A binder at this site must cover a mostly helical surface that mixes two kinds of chemistry. The target, a helix-turn-helix domain-containing protein from Actinomycetes, presents small and branched nonpolar side chains (L23, A24, A25, V34, V35, V39) alongside polar and charged ones (E13, T22, D28, S38, K41, N42, R44). Burying the first kind is generally favorable, while burying the second costs energy unless new partners replace the displaced water.

Target sequence: MPADDHRVITRLEALLDERGMTLAALADATGVTVVNLSVLKNNRAKAIRFSTLTAICDALACEPGDVLVLG

Starting binder: SEEEEILLKVLEQLEDYRGDIASFLSQIKKAQKEGDEKGIELNMKALKQLIVEALKQRDPELAEKFKKIFDADPMRVYELLVDIMENKFGFNIN

Here is the predicted structure of the unmutated complex.
């Protein structure tokens, strides 16, 4: 199973821009670490926990499919 | 100064986070201009957390040095980071 061979990208930066929300505000709202959110936003993450995805979606009023796409 | 040397090393180690660091610095500057004390506190907290957590994995000794100087005078560290980011790394901190 090729853990690092994937085409999943996040739209997190675009979503933050659309919502007028900063990375600092998202970290505060979700309780997710700033490093984890930075890694996700900049497309350096190898995985995302469903709990993290849920928290992001709740904070940004969106669905998982808005956050994760194939590049 | 010794603080400047420490902060330069921090930023050299954290190339992959410089974009987010610059964003936090810009948000602090904006919050200062607007009198937004909560915005200052939120972004100062996020800035410290990012740098300390990212450094712990790479250079724990440097992480401790950064934490010490940050806790002693966060606004001085902020000002030095802006200066280094603009003058050494070419960022524009608005």
């Amino acid at each position: 199973m090729p853990a690092d061979d994937h085409r999943v990208i996040t739209r997190l930066e675009a979503l933050l821009d659309e919502r007028g929300m900063t990375l600092a505000a998202l970290a505060d709202a979700t309780g997710v670490t700033v490093v984890n959110l930075s890694v996700l936003k900049n497309n350096r993450a190898k995985a995302i926990r469903f709990s993290t995805l849920t928290a992001i979606c709740d904070a940004l009023a969106c669905e998982p499919g808005d956050v994760l796409v194939l590049g | 100064s010794e603080e400047e040397e420490i902060l330069l090393k921090v930023l050299e180690q954290l190339e992959d986070y410089r974009g987010d660091i610059a964003s936090f610095l810009s948000q602090i500057k904006k919050a200062q201009k607007e009198g937004d004390e909560k915005g200052i506190e939120l972004n100062m907290k996020a800035l410290k957390q990012l740098i300390v957590e990212a450094l712990k994995q790479r250079d724990p000794e440097l992480a401790e040095k950064f934490k010490k100087i940050f806790d002693a005078d966060p606004m001085r560290v902020y000002e030095l980071l802006v200066d280094i980011m603009e003058n050494k790394f070419g960022f524009n901190i608005n």

The structures and binding effects described here are computed, and none has been measured. Every swap is made in the binder and compared with the running best, initially the starting design.

## Trial 1: Positions 16 and 42

In D16->Y/L42->W, the binder gives up a loop aspartate that forms a salt bridge and a backbone hydrogen bond with target R44, and a helix 3 leucine that rests on target A24, A25 and D28. The pair is expected to hurt badly. No reliable binding pose emerges. Lost charge pairing or crowding by tryptophan could be responsible.

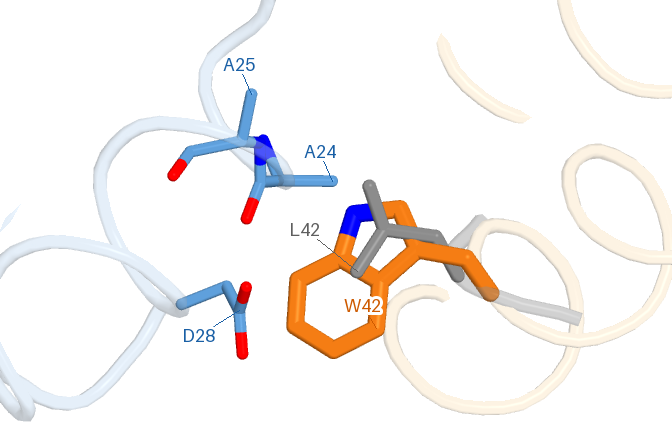
L42->W beside target A24, A25 and D28, with the old side chain gray, the new one orange and target residues blue. In every panel, a dashed line is a polar contact in that particular model; the text counts only contacts that most of the models share.

## Trial 2: Positions 20 and 27

D20->K/Q27->K alters helix 2. Binder D20 hydrogen-bonds to target S38 and N42, forms a salt bridge with K41 and touches L23, while binder Q27 lies against target T22. The variant severely underperforms in silico. It docks differently, and neither lysine keeps a steady contact. Reversing the charge opposite target K41 is a plausible cause, though the swaps are not separated.

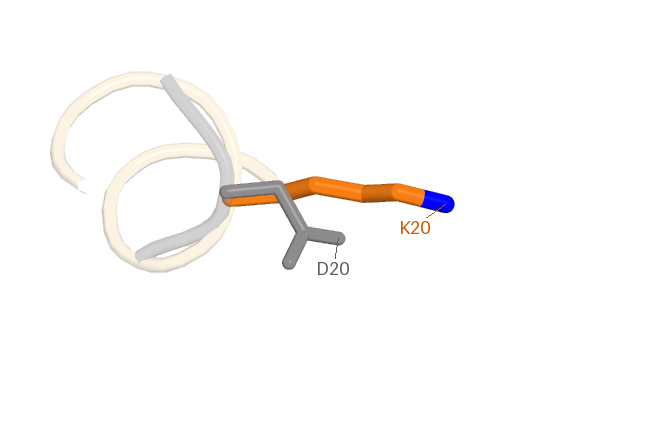
D20->K, with the old binder overlaid on the new pose and no target residue near enough to draw.

## Trial 3: Position 20

D20->S changes only the aspartate that links target S38, K41 and N42. A large loss follows in silico, and the complex has no trustworthy pose. Serine can hydrogen-bond, but it is shorter and uncharged, so it probably cannot serve all three partners.

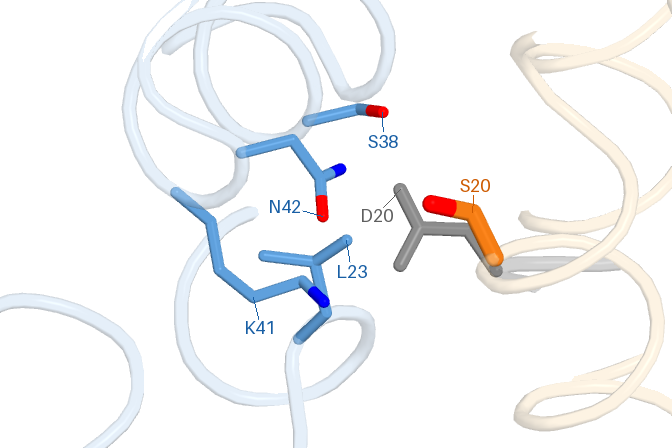
D20->S overlaid on the earlier pose, with target L23, S38, K41 and N42.

## Trial 4: Positions 19 and 49

G19->K/Q49->D replaces a helix 2 glycine with no steady target contact and a helix 3 glutamine that grazes target V34. Together they are expected to help, and both enter the running best. Binder K19 just reaches target N42, and binder D49 still only grazes target V34. Such light contacts do not explain the gain. Replacing glycine may steady the helix, but neither swap can be credited alone.

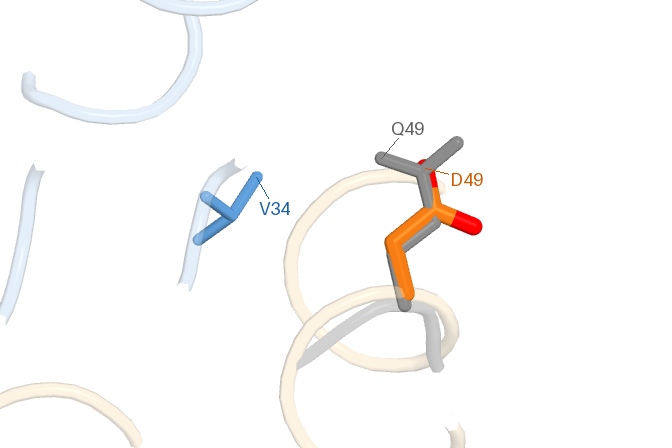
Q49->D next to target V34.

## Trial 5: Position 17

Y17->F removes the hydroxyl from a loop tyrosine lying across target V35, S38 and V39. Predicted binding is about the same, and the tyrosine stays. Phenylalanine covers the same three residues, suggesting that the ring supplies the useful contact.

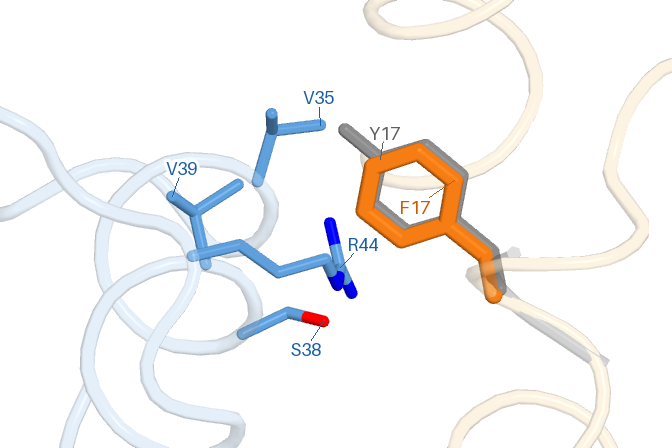
Y17->F among target V35, S38, V39 and R44.

## Trial 6: Positions 19 and 54

K19->M/A54->P changes two peripheral residues: the lysine that brushes target N42 and a helix 3 alanine that brushes target V35. This design underperforms in silico. Methionine makes no steady contact, while proline keeps the alanine's light touch. Proline lacks the backbone NH that a helix uses and may distort helix 3, although losing the lysine could also matter.

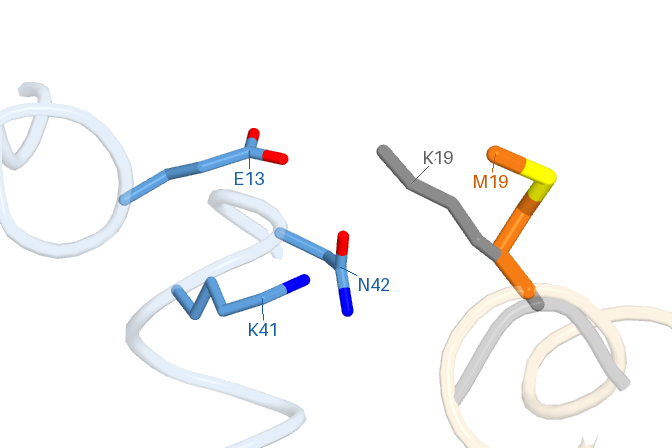
K19->M with target E13, K41 and N42.

## Trial 7: Position 50

The helix 3 leucine replaced in L50->E sits against target V34. The swap is expected to hurt greatly, leaving no dependable pose. A carboxylate pressed against valine would shed water without gaining a polar partner, a likely reason for the loss.

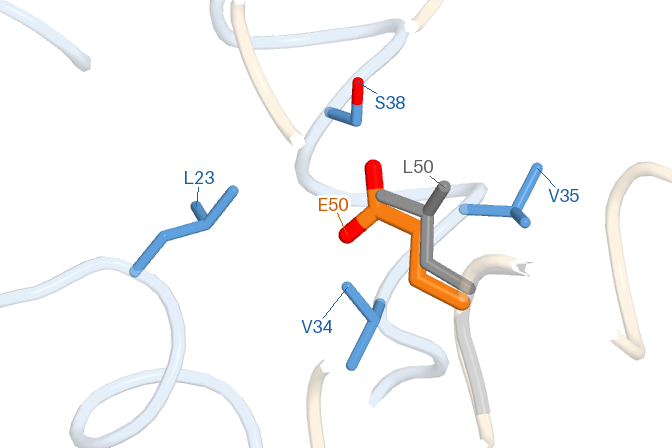
L50->E overlaid on the earlier pose, with target L23, V34, V35 and S38.

## Trial 8: Position 20

D20->Q puts a longer, neutral amide in place of the aspartate that engages target L23, S38, K41 and N42. In silico, it underperforms by a wide margin. The binder adopts another pose, where glutamine has no stable contact. As with serine, hydrogen-bonding ability seems insufficient without aspartate's charge and reach.

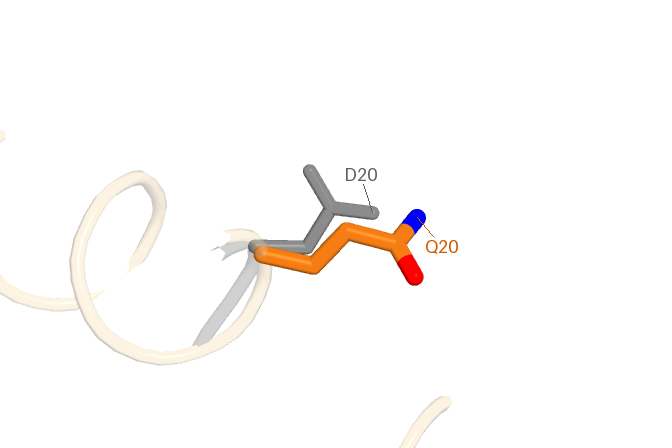
D20->Q, with the old binder overlaid on the new pose and no target residue within drawing range.

## Trial 9: Positions 43 and 54

Both residues changed in N43->W/A54->G lie in helix 3, the asparagine just touching target A24 and the alanine just touching target V35. The combination is expected to hurt substantially. Tryptophan settles against target A24 and V34, glycine loses contact, and the pose shifts. Binder Y17 leaves target V35 and gains N42 and R44, and binder D20 now packs against target S38. Binder D16 loses its backbone hydrogen bond to target R44, and binder F24 leaves target L23. The bulky ring may displace a better arrangement, or glycine may loosen the helix.

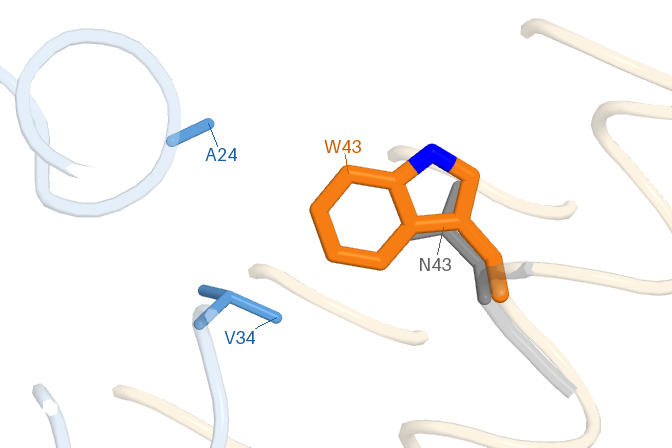
N43->W with target A24 and V34, the old binder overlaid on the new pose.

## Trial 10: Positions 17 and 53

Y17->L/E53->K exchanges the ring covering target V35, S38 and V39, along with a helix 3 glutamate that skims target T33, V34 and V35. The result heavily underperforms in silico, with no credible pose. Leucine may cover the patch less well than either aromatic residue, but the charge reversal could equally be responsible.

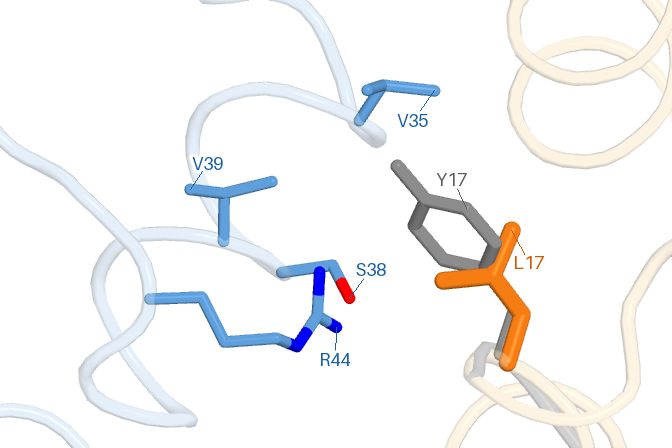
Y17->L overlaid on the earlier pose, with target V35, S38, V39 and R44.

## Trial 11: Positions 42 and 46

L42->F/A46->W enlarges two helix 3 residues: the leucine, here resting on target D28, and an alanine against target A24. They are expected to make little difference and are not kept. Phenylalanine meets target A24, A25 and D28, and tryptophan spans target A24, A27, D28 and V34. Binder D16 adds packing against target R44, while binder F24 loses target L23. There appears to be room for these rings, but the gains may be offset by that loss.

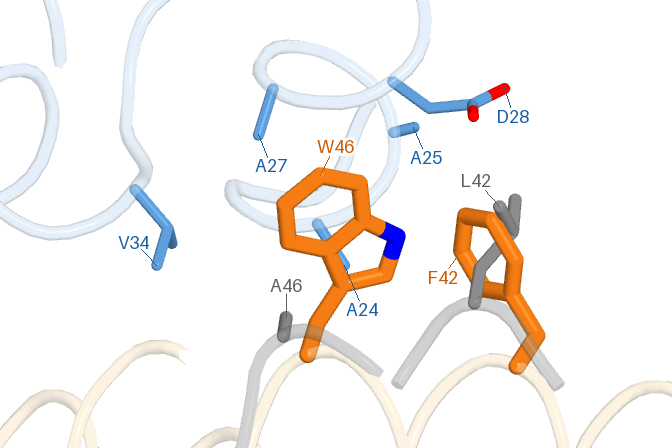
L42->F/A46->W with target A24, A25, A27, D28 and V34.

## Trial 12: Positions 46 and 53

A46->V/E53->Y replaces the alanine against target A24 and the glutamate bordering target T33, V34 and V35. These swaps are expected to hurt considerably, and no convincing pose remains. Size alone at position 46 is an unlikely explanation, since tryptophan fitted in trial 11. Valine's poor helix-forming tendency or the loss of the glutamate may matter more.

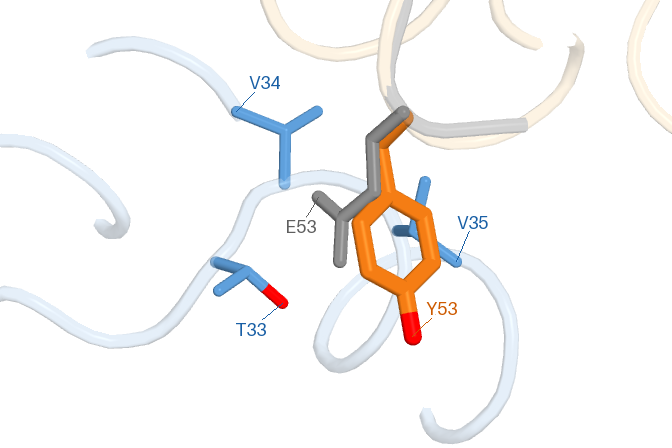
E53->Y overlaid on the earlier pose, with target T33, V34 and V35.

## Trial 13: Positions 19 and 20

K19->Q/D20->P changes neighbors: the lysine near target N42 and the aspartate bonded to target S38, K41 and N42. The variant falls far below the running best in silico. It binds in a different pose, with neither new residue in steady contact. Proline has no side-chain group to replace the carboxylate, which probably accounts for much of the loss.

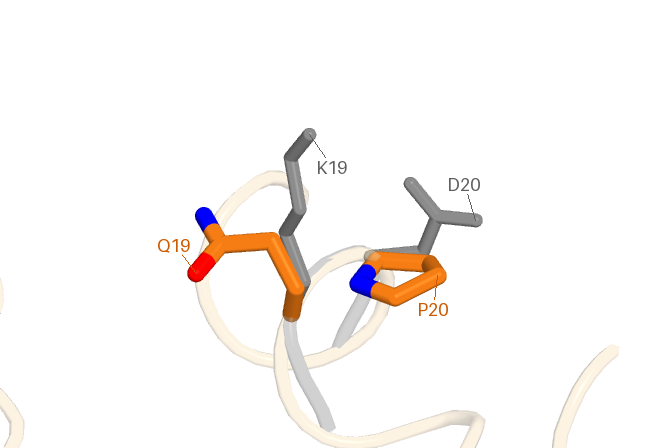
K19->Q/D20->P, with the old binder overlaid on the new pose and no target residue close enough to show.

## Trial 14: Position 43

N43->Q adds one methylene to the asparagine that just touches target A24. It outperforms the running best in silico and is carried forward. Glutamine hydrogen-bonds to target T22, suggesting that the extra length brings the amide within reach of a partner without much added bulk.

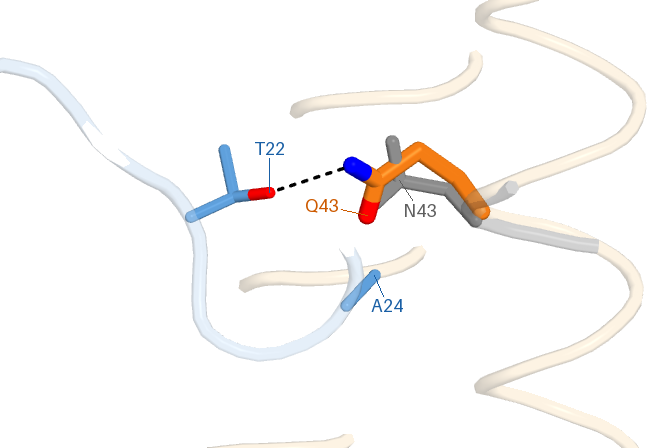
N43->Q with target T22 and A24.

## Trial 15: Positions 20 and 42

D20->E/L42->A lengthens the acid that binds target S38, K41 and N42 and trims the leucine lying on target A24, A25 and D28. The changes are expected to hurt severely. The model finds no reliable pose. Glutamate keeps the charge but may misplace it, while alanine would give up packing, so the cause remains open.

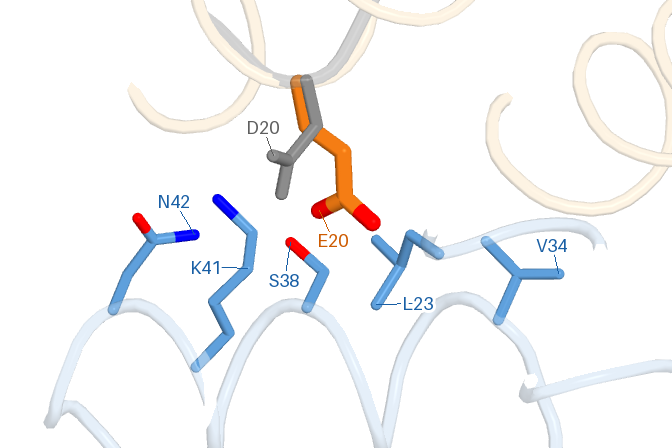
D20->E overlaid on the earlier pose, with target L23, V34, S38, K41 and N42.

## Trial 16: Position 17

Y17->F, now in a binder carrying Q43, again alters the ring over target V35, S38 and V39. The swap is essentially neutral in silico, so tyrosine remains. All three contacts persist, another sign that the hydroxyl contributes little.

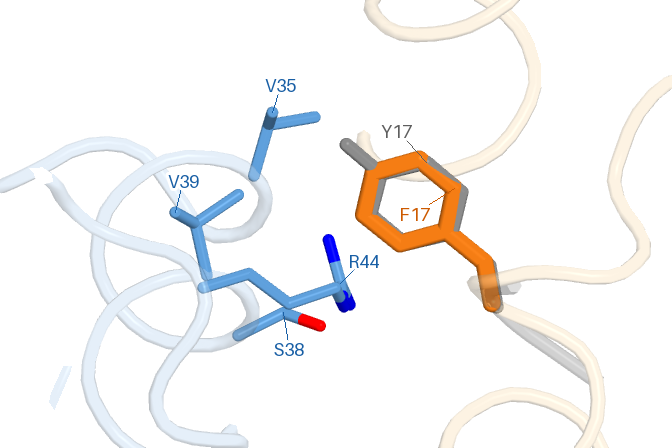
Y17->F beside target V35, S38, V39 and R44.

## What the target asks of a binder

The overall best comes from trial 14 and carries G19->K/N43->Q/Q49->D. It far outperforms the starting design in silico, with a confidently modelled interface.

Final binder: SEEEEILLKVLEQLEDYRKDIASFLSQIKKAQKEGDEKGIELQMKALKDLIVEALKQRDPELAEKFKKIFDADPMRVYELLVDIMENKFGFNIN

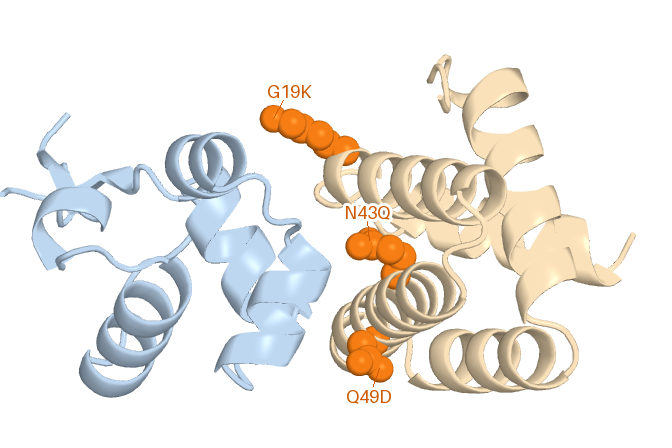
The final complex, with the target pale blue, the binder pale orange and side chains differing from the start as orange spheres.

The predictions favor a short acid, binder D20, at the polar cluster of target S38, K41 and N42. Every variant replacing it fares far worse. They also favor an aromatic ring at binder position 17 over target V35, S38 and V39, nonpolar L50 against target V34, and Q43 to reach target T22.

Binder F24, never varied, covers target L23, A24 and V34, while binder L42 and A46 lie over the surface around target A24, where larger rings bring no predicted gain. Binder D16, Q27 and E53 meet target R44, T22 and V35, respectively, though none was tested alone. Binder K19 and D49 are favored as a pair, and in the final model the lysine forms a salt bridge with target E13 despite lying near the like charge of target K41.

The predictions argue against removing the aspartate at 20 or placing an acid at 50. With less certainty, they also disfavor proline or glycine at 54, and added bulk that pulls established contacts apart.